# Side-chain substitutions in a minibinder against a DUF222 domain-containing protein

The starting design is a 68-residue minibinder that pairs its first strand with a strand near the target's C-terminus. Backbone hydrogen bonds join binder Ile4, Glu6 and Leu8 to target Leu105, Thr107, Met109 and Thr111. The binder's second helix lies alongside. Its Lys34 and Arg38 form salt bridges with target Glu19, while Leu37, Ile41 and Ile44 together cover target Met109 and Thr111. Binder Arg45 hydrogen-bonds to the Thr111 backbone, close to the target's positively charged Arg29.

The target is a DUF222 domain-containing protein from Micrococcales: MAQDVAACAAVSDVQSIVENADIALAEGRMAVQEQQGWYEVATHVLHRIPSSGDSAVGQAVADLQEAVPAVELWTRTEPAVIRSDAWSVALDALAGPCLAVDSELTTSMFTGG

Starting binder: SKYILELLDSNGKPLLKITKKNAEKLGLSIEEVKETLRTFIKKIREKGEEKKKEFVQMAQEYFGLPES

The predicted pose of the binder on its target:
């Protein structure tokens, strides 16, 4: 239960990293290579989220982790698989389980800093 | 509702929250809400802390939200 709440919060952080990198790119405050570096950070954070037991959250997190392998963008290899169909399906499947443990998925958008 | 979008200040303090239900009342998609929030974010970043409260109040009124 406490692990599930923390996992949902961590997924929310992953979503927030992605969203704010996209915003910074769109506003001309960030270069594409830098924005893709934040995508790599997001995949690494995602893969550090513990999932164990048979909880709906743990299973959905494992599915999301499988859909989004961690990749190194700075080494010329393939881009992070973020905002793909598989990403969207797995993330949507997590929304219900996270709501059920009172850790509703939240995307935070920063005004400054 | 199955999502929350929130706007945070530079200290990580919530300024406002938009749920799917809020967006549906206005006939807005999540992408339209994000685009509108990006406009407010840009204004806050351009005008600084002295105008932040004003822009937050404008966003609350636009989305039909209570102050808290």
């Amino acid at each position: 239960m406490a692990q599930d709440v923390a996992a949902c919060a961590a997924v929310s952080d992953v979503q927030s990293i992605v969203e704010n990198a996209d915003i910074a790119l769109a506003e001309g405050r960030m270069a594409v290579q830098e924005q893709q570096g934040w995508y790599e950070v997001a995949t690494h954070v995602l893969h550090r989220i513990p999932s164990s037991g048979d909880s709906a959250v743990g299973q959905a997190v494992a599915d999301l982790q499988e859909a989004v392998p961690a990749v190194e963008l700075w080494t010329r290899t393939e881009p992070a698989v973020i905002r793909s169909d598989a990403w969207s399906v797995a993330l949507d499947a997590l929304a219900g389980p996270c709501l059920a443990v009172d850790s509703e998925l939240t995307t935070s958008m920063f005004t400054g800093g | 509702s199955k999502y929350i979008l929130e706007l945070l200040d530079s200290n990580g303090k919530p300024l406002l929250k938009i749920t799917k239900k809020n967006a549906e009342k206005l006939g807005l998609s999540i992408e339209e809400v994000k685009e509108t929030l990006r406009t407010f974010i840009k204004k806050i970043r351009e005008k600084g802390e002295e105008k932040k409260k004003e822009f937050v109040q404008m966003a609350q009124e636009y989305f039909g939200l209570p102050e808290s």

All structures and binding outcomes here are computational predictions, and none has been measured. Each candidate is built on the best design so far, called the parent sequence, and compared with it. Substitutions always refer to the binder.

## Candidate 1: L8I

L8I is predicted to boost binding. On the binder's first strand, isoleucine keeps the contacts of leucine, resting against target Ser108 and Phe110 and making backbone hydrogen bonds with Met109 and Thr111. Binder Arg45 trades its packing against target Gly112 for a hydrogen bond to that residue's backbone. Side chains that branch at the beta carbon tend to suit strands, so isoleucine may steady the pairing. L8I enters the parent sequence.

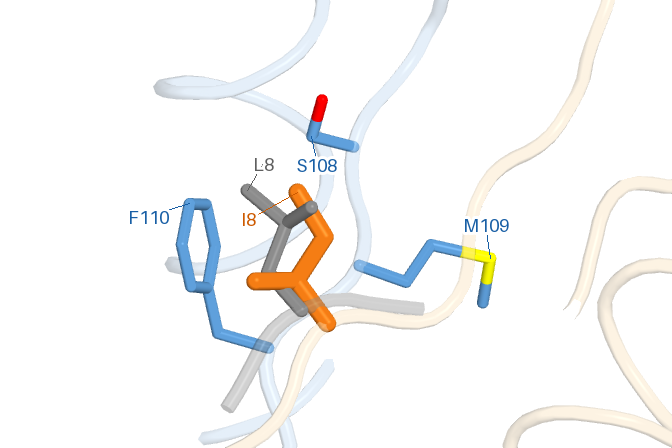
L8I beside target Ser108, Met109 and Phe110, with the old side chain in gray, the new one in orange and target residues in blue. Dashes in these pictures mark polar contacts in a single prediction; the text follows the consensus of the predictions, so the two can differ.

## Candidate 2: S1F + I8F

With S1F + I8F, the modelled interaction gets weaker. Binder Ser1 only grazes target Leu99 and Glu104, and phenylalanine finds no lasting partner there. Phe8 retains the packing and strand pairing of Ile8 but loses an additional backbone hydrogen bond to target Thr111. Binder Tyr3 and Leu7 gain contacts with target Leu105 and Met109, respectively. The ring may fit the strand less well, although either substitution could be responsible. Neither is kept.

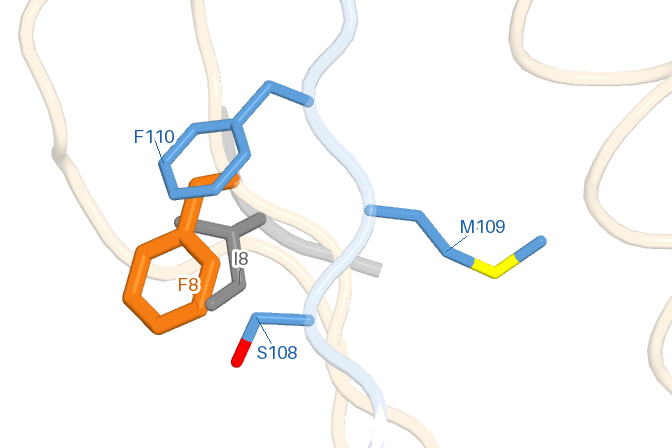
I8F with target Ser108, Met109 and Phe110.

## Candidate 3: D9E

D9E is predicted to diminish binding sharply. Binder Asp9 sits in the loop after the first strand, with only marginal contact to target Phe110 and Thr111. The glutamate variant yields no reliable bound arrangement, so its contacts cannot explain the loss. Aspartate often stabilizes turns by hydrogen-bonding to nearby backbone, a role that the longer glutamate may fill poorly. Asp9 stays.

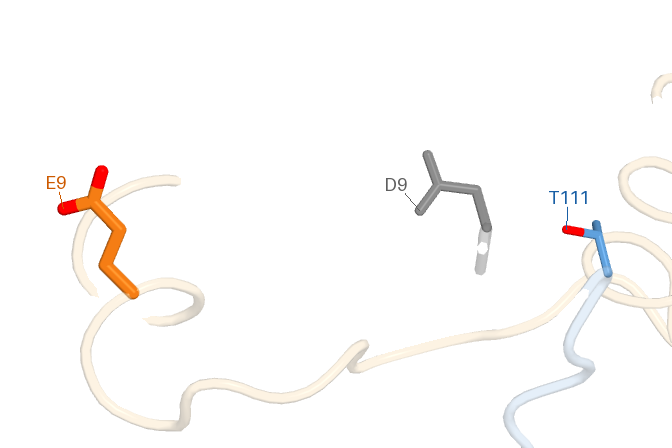
D9E, with the variant laid onto the parent's pose, near target Thr111.

## Candidate 4: I30R

Predicted binding is stronger with I30R. Isoleucine at this position in the binder's second helix has no persistent contact with the target, whereas arginine reaches target Asp92 and forms a salt bridge. Binder Ser10 also comes to rest against target Gly112. A long, positive side chain plausibly suits this acidic edge of the site. I30R is carried forward.

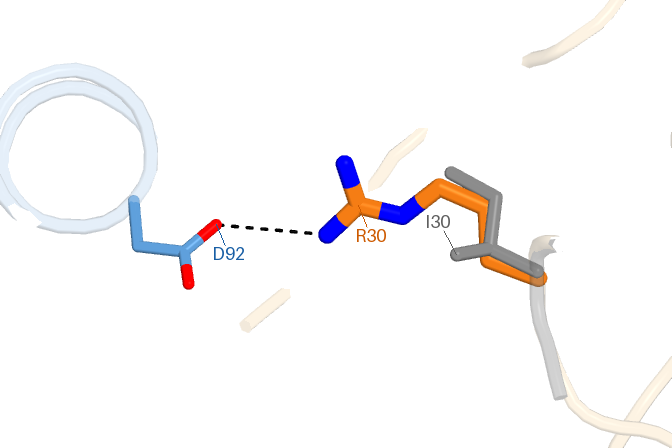
I30R and target Asp92.

## Candidate 5: K2Y + K21S + T39V + M58E

The combination K2Y + K21S + T39V + M58E is predicted to boost binding. Only position 2, in the binder's N-terminal loop, touches the target consistently, with tyrosine lying against target Leu99 as lysine does in the parent. An aromatic ring is a reasonable partner for leucine. The other three positions, one in each binder helix, stay clear of the interface and could act through the fold. The contacts do not single out a cause, and all four substitutions join the parent sequence.

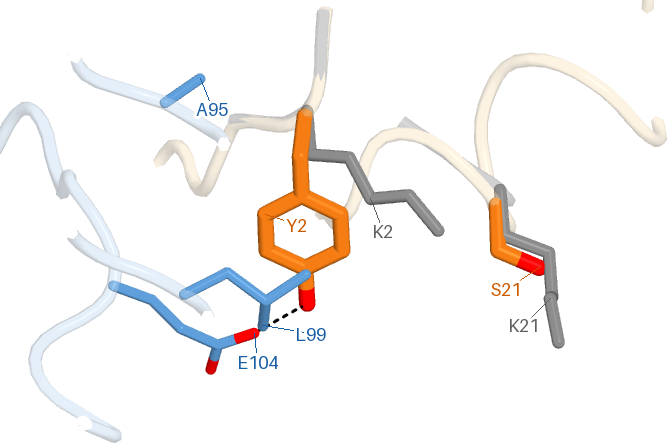
K2Y and K21S, with target Ala95, Leu99 and Glu104.

## Candidate 6: L7F

L7F makes the modelled interaction much weaker. Phenylalanine on the binder's first strand still touches target Thr111, as leucine does, but binder Ile44 and Arg45 both lose their packing against that threonine. The larger, rigid ring probably crowds the space shared by the strand and the second helix. Leu7 is retained.

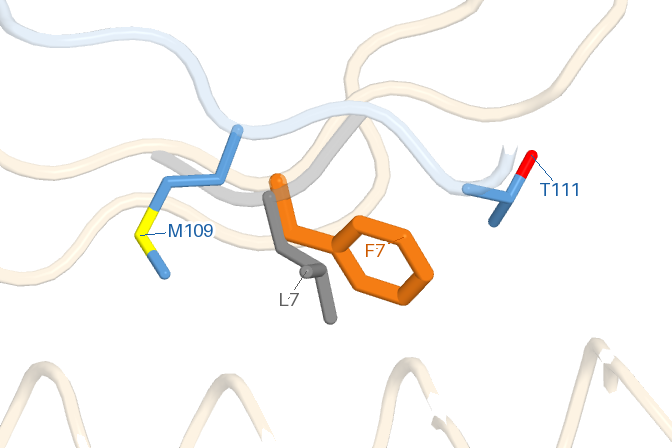
L7F beside target Met109 and Thr111.

## Candidate 7: S1D + R45K

For S1D + R45K, predicted binding is far weaker. In the current parent, binder Ser1 hydrogen-bonds to target Asp92, and aspartate replaces that bond with two negative charges in close proximity. Lys45 keeps the hydrogen bonds to the target's Thr111 and Gly112 backbone and adds one to Gly113. However, it loses arginine's packing against target Arg29 while remaining near that positive charge. Either change could account for the decline, which small gains at binder Leu7 and Ile8 do not offset. The parent sequence stands.

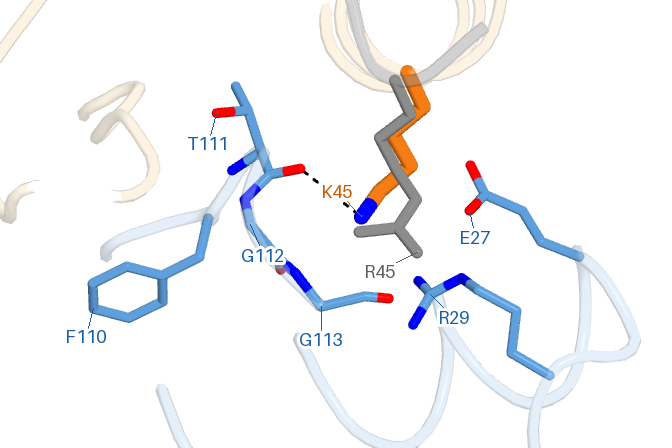
R45K among target Glu27, Arg29, Phe110, Thr111, Gly112 and Gly113.

## Candidate 8: I4L + L37M

I4L + L37M is predicted to diminish binding. Binder Leu4 still contacts target Glu104 and Thr106, but its backbone bonds only with Thr107, losing the link to Leu105. In the second helix, Met37 meets target Met109 just as Leu37 does. Fraying of the strand pair without a beta-branched residue is a plausible explanation, though the methionine may contribute. Both substitutions are dropped.

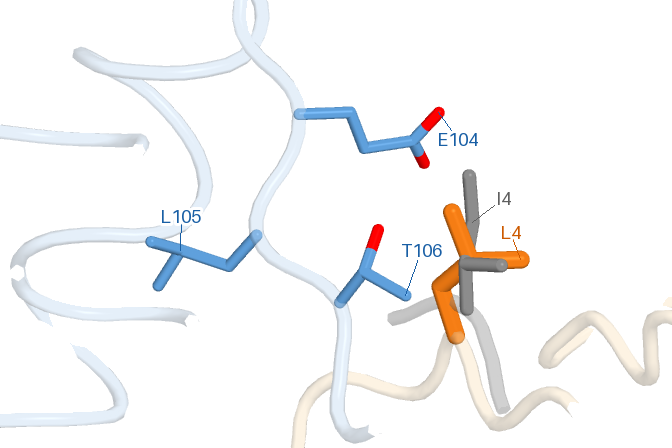
I4L with target Glu104, Leu105 and Thr106.

## Candidate 9: L5I + I8L

Predicted binding is essentially unchanged by L5I + I8L. Binder position 5 shifts its contact from target Thr107 to Met109. Restoring Leu8 preserves the strand pairing and adds packing against target Ser108 and a backbone hydrogen bond to Thr111, both absent from the current parent. Binder Lys34 also picks up target Met109. Since isoleucine is favored at position 8 in Candidate 1, the two substitutions may offset each other, or that preference may depend on context. The parent sequence is kept.

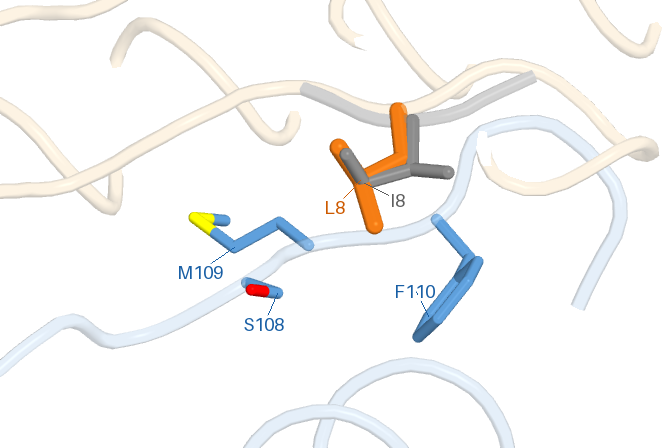
I8L beside target Ser108, Met109 and Phe110.

## Candidate 10: D9W + E49V

With D9W + E49V, the modelled interaction gets far weaker. In the parent, binder Asp9 brushes target Phe110 and Thr111, and Glu49 in the third helix brushes Thr111. The variant has no dependable placement on the target, leaving no new contacts to interpret. The result fits a structural role for Asp9, but the loss of Glu49 could also matter. Neither substitution is adopted.

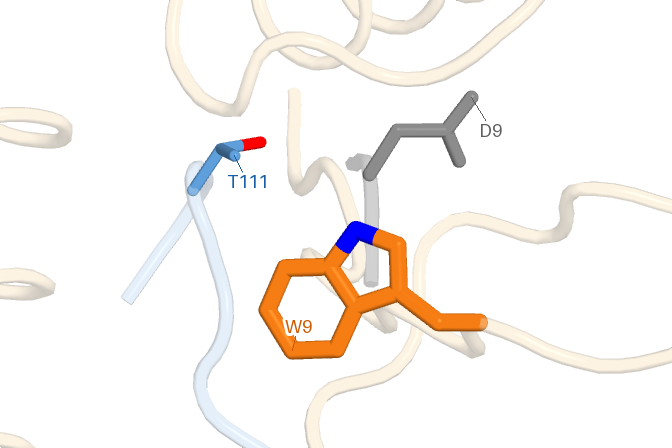
D9W, with the variant superimposed on the parent's pose, near target Thr111.

## Candidate 11: R45E

R45E is predicted to diminish binding greatly. Reversing the charge removes the repulsion from target Arg29 but puts the binder's new carboxylate near target Glu27. Glu45 touches target Thr111 and Gly112 and keeps a hydrogen bond to the Gly112 backbone, yet loses both the bond to Thr111 and the packing against Arg29. Arginine's reach and multiple hydrogen-bond donors seem to outweigh the cost of a positive neighbor. Arg45 remains.

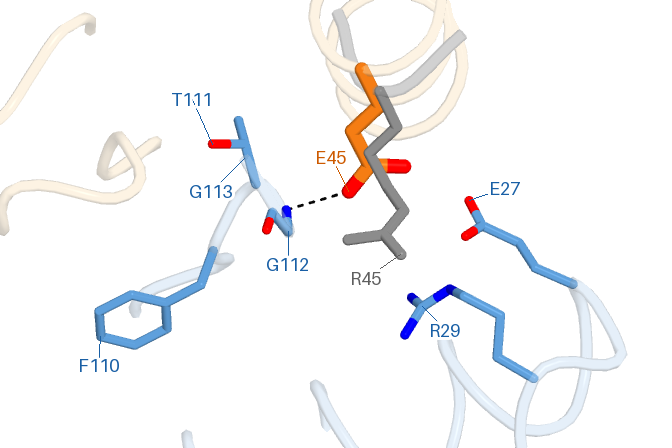
R45E among target Glu27, Arg29, Phe110, Thr111, Gly112 and Gly113.

## Candidate 12: D9E + R38M

Predicted binding is much weaker for D9E + R38M. Binder Met38 preserves the packing against target Ile23 and avoids the like charge of Arg83, but cannot form the salt bridge to Glu19. Glu9 only skims target Phe110, Thr111 and Gly113. Binder Leu7 loses contact with target Thr111, while Lys34 gains Met109. The missing salt bridge may be costly, but D9E alone causes a large predicted loss in Candidate 3, so the effect of R38M is unresolved. Both are discarded.

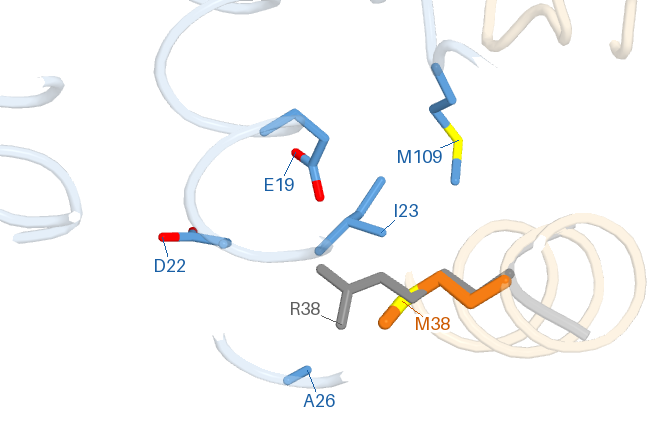
R38M with target Glu19, Asp22, Ile23, Ala26 and Met109.

## Candidate 13: E6D + L7M + L37V + R45K

E6D + L7M + L37V + R45K leaves the modelled interaction far weaker. The shorter binder Asp6 maintains the backbone pairing but loses glutamate's hydrogen bond to target Ser108 and its packing against Thr106. Met7 and Val37 keep their respective contacts with target Thr111 and Met109. Lys45 touches target Glu27 and Thr111 but makes none of arginine's hydrogen bonds to the target backbone. Binder Ile4 and Ile44 also lose packing, while Lys34 gains some. With losses in both strand and helix, no single substitution can be blamed, and none is kept.

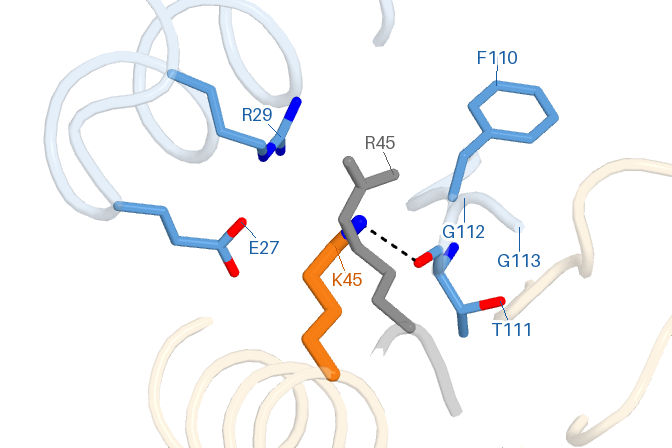
R45K beside target Glu27, Arg29, Phe110, Thr111, Gly112 and Gly113.

## Candidate 14: I4M + I8V + I41Y + K42R

The set I4M + I8V + I41Y + K42R is predicted to diminish binding substantially. Binder Met4 and Val8 preserve the strand pairing, and Arg42, like lysine, only grazes target Glu27. Met4 keeps the bond to target Leu105 that Leu4 loses in Candidate 8, so that bond does not require beta branching. Tyr41 extends beyond isoleucine's contacts with target Met109 and Thr111 to Ile23, Glu27 and Phe110, hydrogen-bonding to Arg29 and the Phe110 backbone. These added contacts do not explain the decline. Fitting the large ring might strain the interface, but its effect is not isolated. The parent sequence is unchanged.

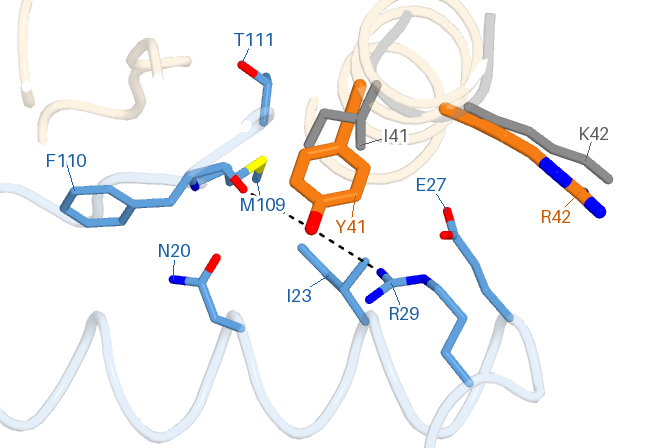
I41Y and K42R with target Asn20, Ile23, Glu27, Arg29, Met109, Phe110 and Thr111.

## Candidate 15: K20A + E67K

With K20A + E67K, the modelled interaction gets stronger. Position 20 in the binder's first helix and position 67 in its tail have no sustained target contact before or after. Elsewhere, binder Tyr2 gains packing against target Ala95 and Gly96, Ile8 recovers a backbone hydrogen bond to Thr111, and Leu7 loses contact with Thr111. The benefit is presumably indirect, perhaps through the fold or charge distribution. Both substitutions pass into the parent sequence.

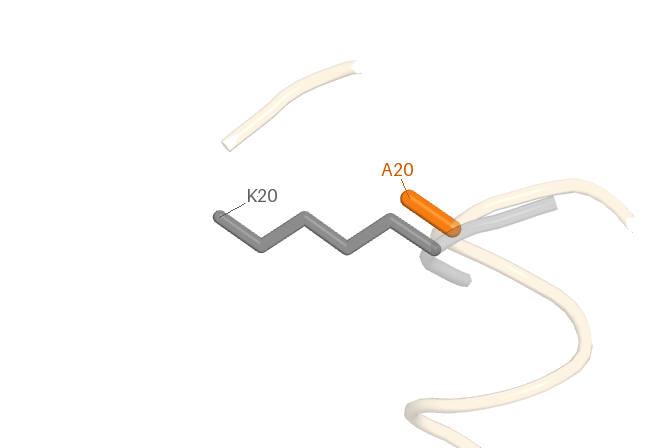
K20A, with no target residue near enough to be drawn.

## Candidate 16: R30K

R30K leaves predicted binding about the same. In this parent, binder Arg30 has only a fleeting contact with target Asp92, and lysine has an equally marginal one with Gln15. Binder Arg45 gains a salt bridge with target Glu27. The result suggests that either positive side chain serves here and that the salt bridge of Candidate 4 is not a fixed anchor. Arg30 stays.

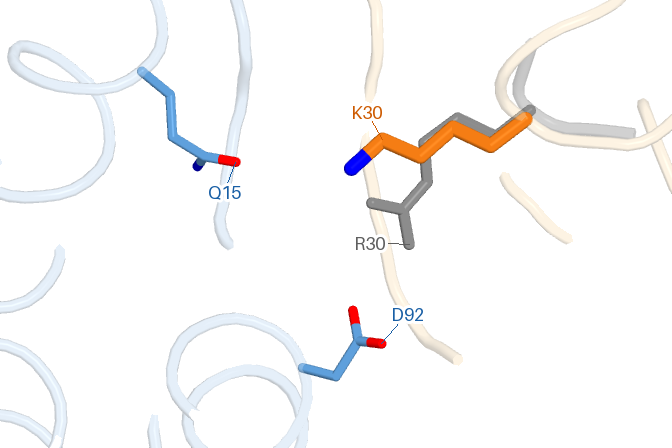
R30K with target Gln15 and Asp92.

## Candidate 17: L5K

L5K is predicted to diminish binding steeply. Binder Leu5 rests against target Thr107, whereas lysine makes only glancing contact with Thr107 and Met109. The disruption spreads along the binder strand: Tyr2 leaves target Leu99, Ile4 loses its backbone bond to Leu105, and Ile8 loses one to Thr111. A charged side chain probably cannot replace the hydrophobic support beneath the paired strands. Leu5 is retained.

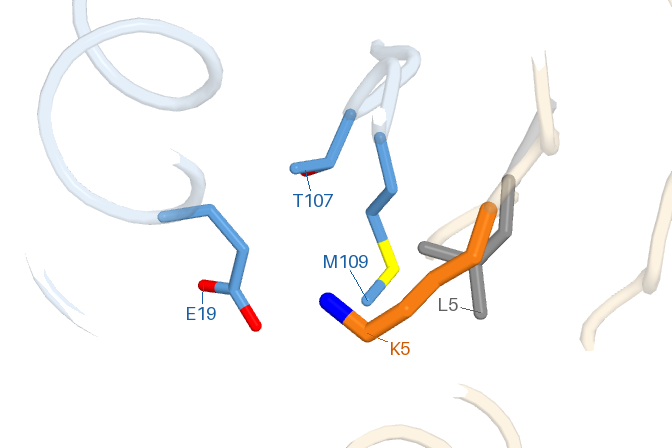
L5K near target Glu19, Thr107 and Met109.

## The resulting design

The best design overall is Candidate 15, which carries K2Y + L8I + K20A + K21S + I30R + T39V + M58E + E67K. Its predicted binding is far stronger than that of the starting design, and its interface is modelled with confidence. Binder Ser10, Ile44 and Lys52 now also engage the target's terminal Gly113.

Final binder: SYYILELIDSNGKPLLKITASNAEKLGLSREEVKETLRVFIKKIREKGEEKKKEFVQEAQEYFGLPKS

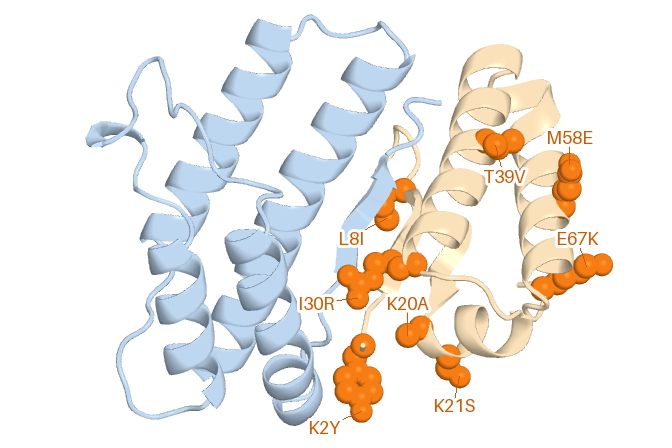
The final complex, with the target in pale blue, the binder in pale orange and side chains that differ from the start as orange spheres.

## What this target wants from a binder

The predictions favor a binder strand paired with target Leu105 through Thr111, with its backbone bonds carried by binder positions 4, 6 and 8. The best design has isoleucine at 4 and 8 and a glutamate at 6 that reaches target Ser108. Positions 5 and 7 appear to need moderately sized aliphatic side chains, since lysine at 5 and phenylalanine at 7 each cause a large predicted loss. Asp9 is best preserved despite its slight contact with the target, and Tyr2 covers target Ala95, Gly96 and Leu99.

On the second helix, the favored design uses aliphatic residues at 37, 41 and 44 over target Met109 and Thr111, and positive residues at 34 and 38 against Glu19, though these positions are not tested singly. Arginine or lysine suits position 30. At 45 the predictions favor arginine, which bonds to the target backbone, and disfavor glutamate. Lysine at 45, aspartate at 1 or 6, methionine at 38 and tyrosine at 41 appear only in combinations with much weaker predicted binding, so they call for caution without being individually ruled out.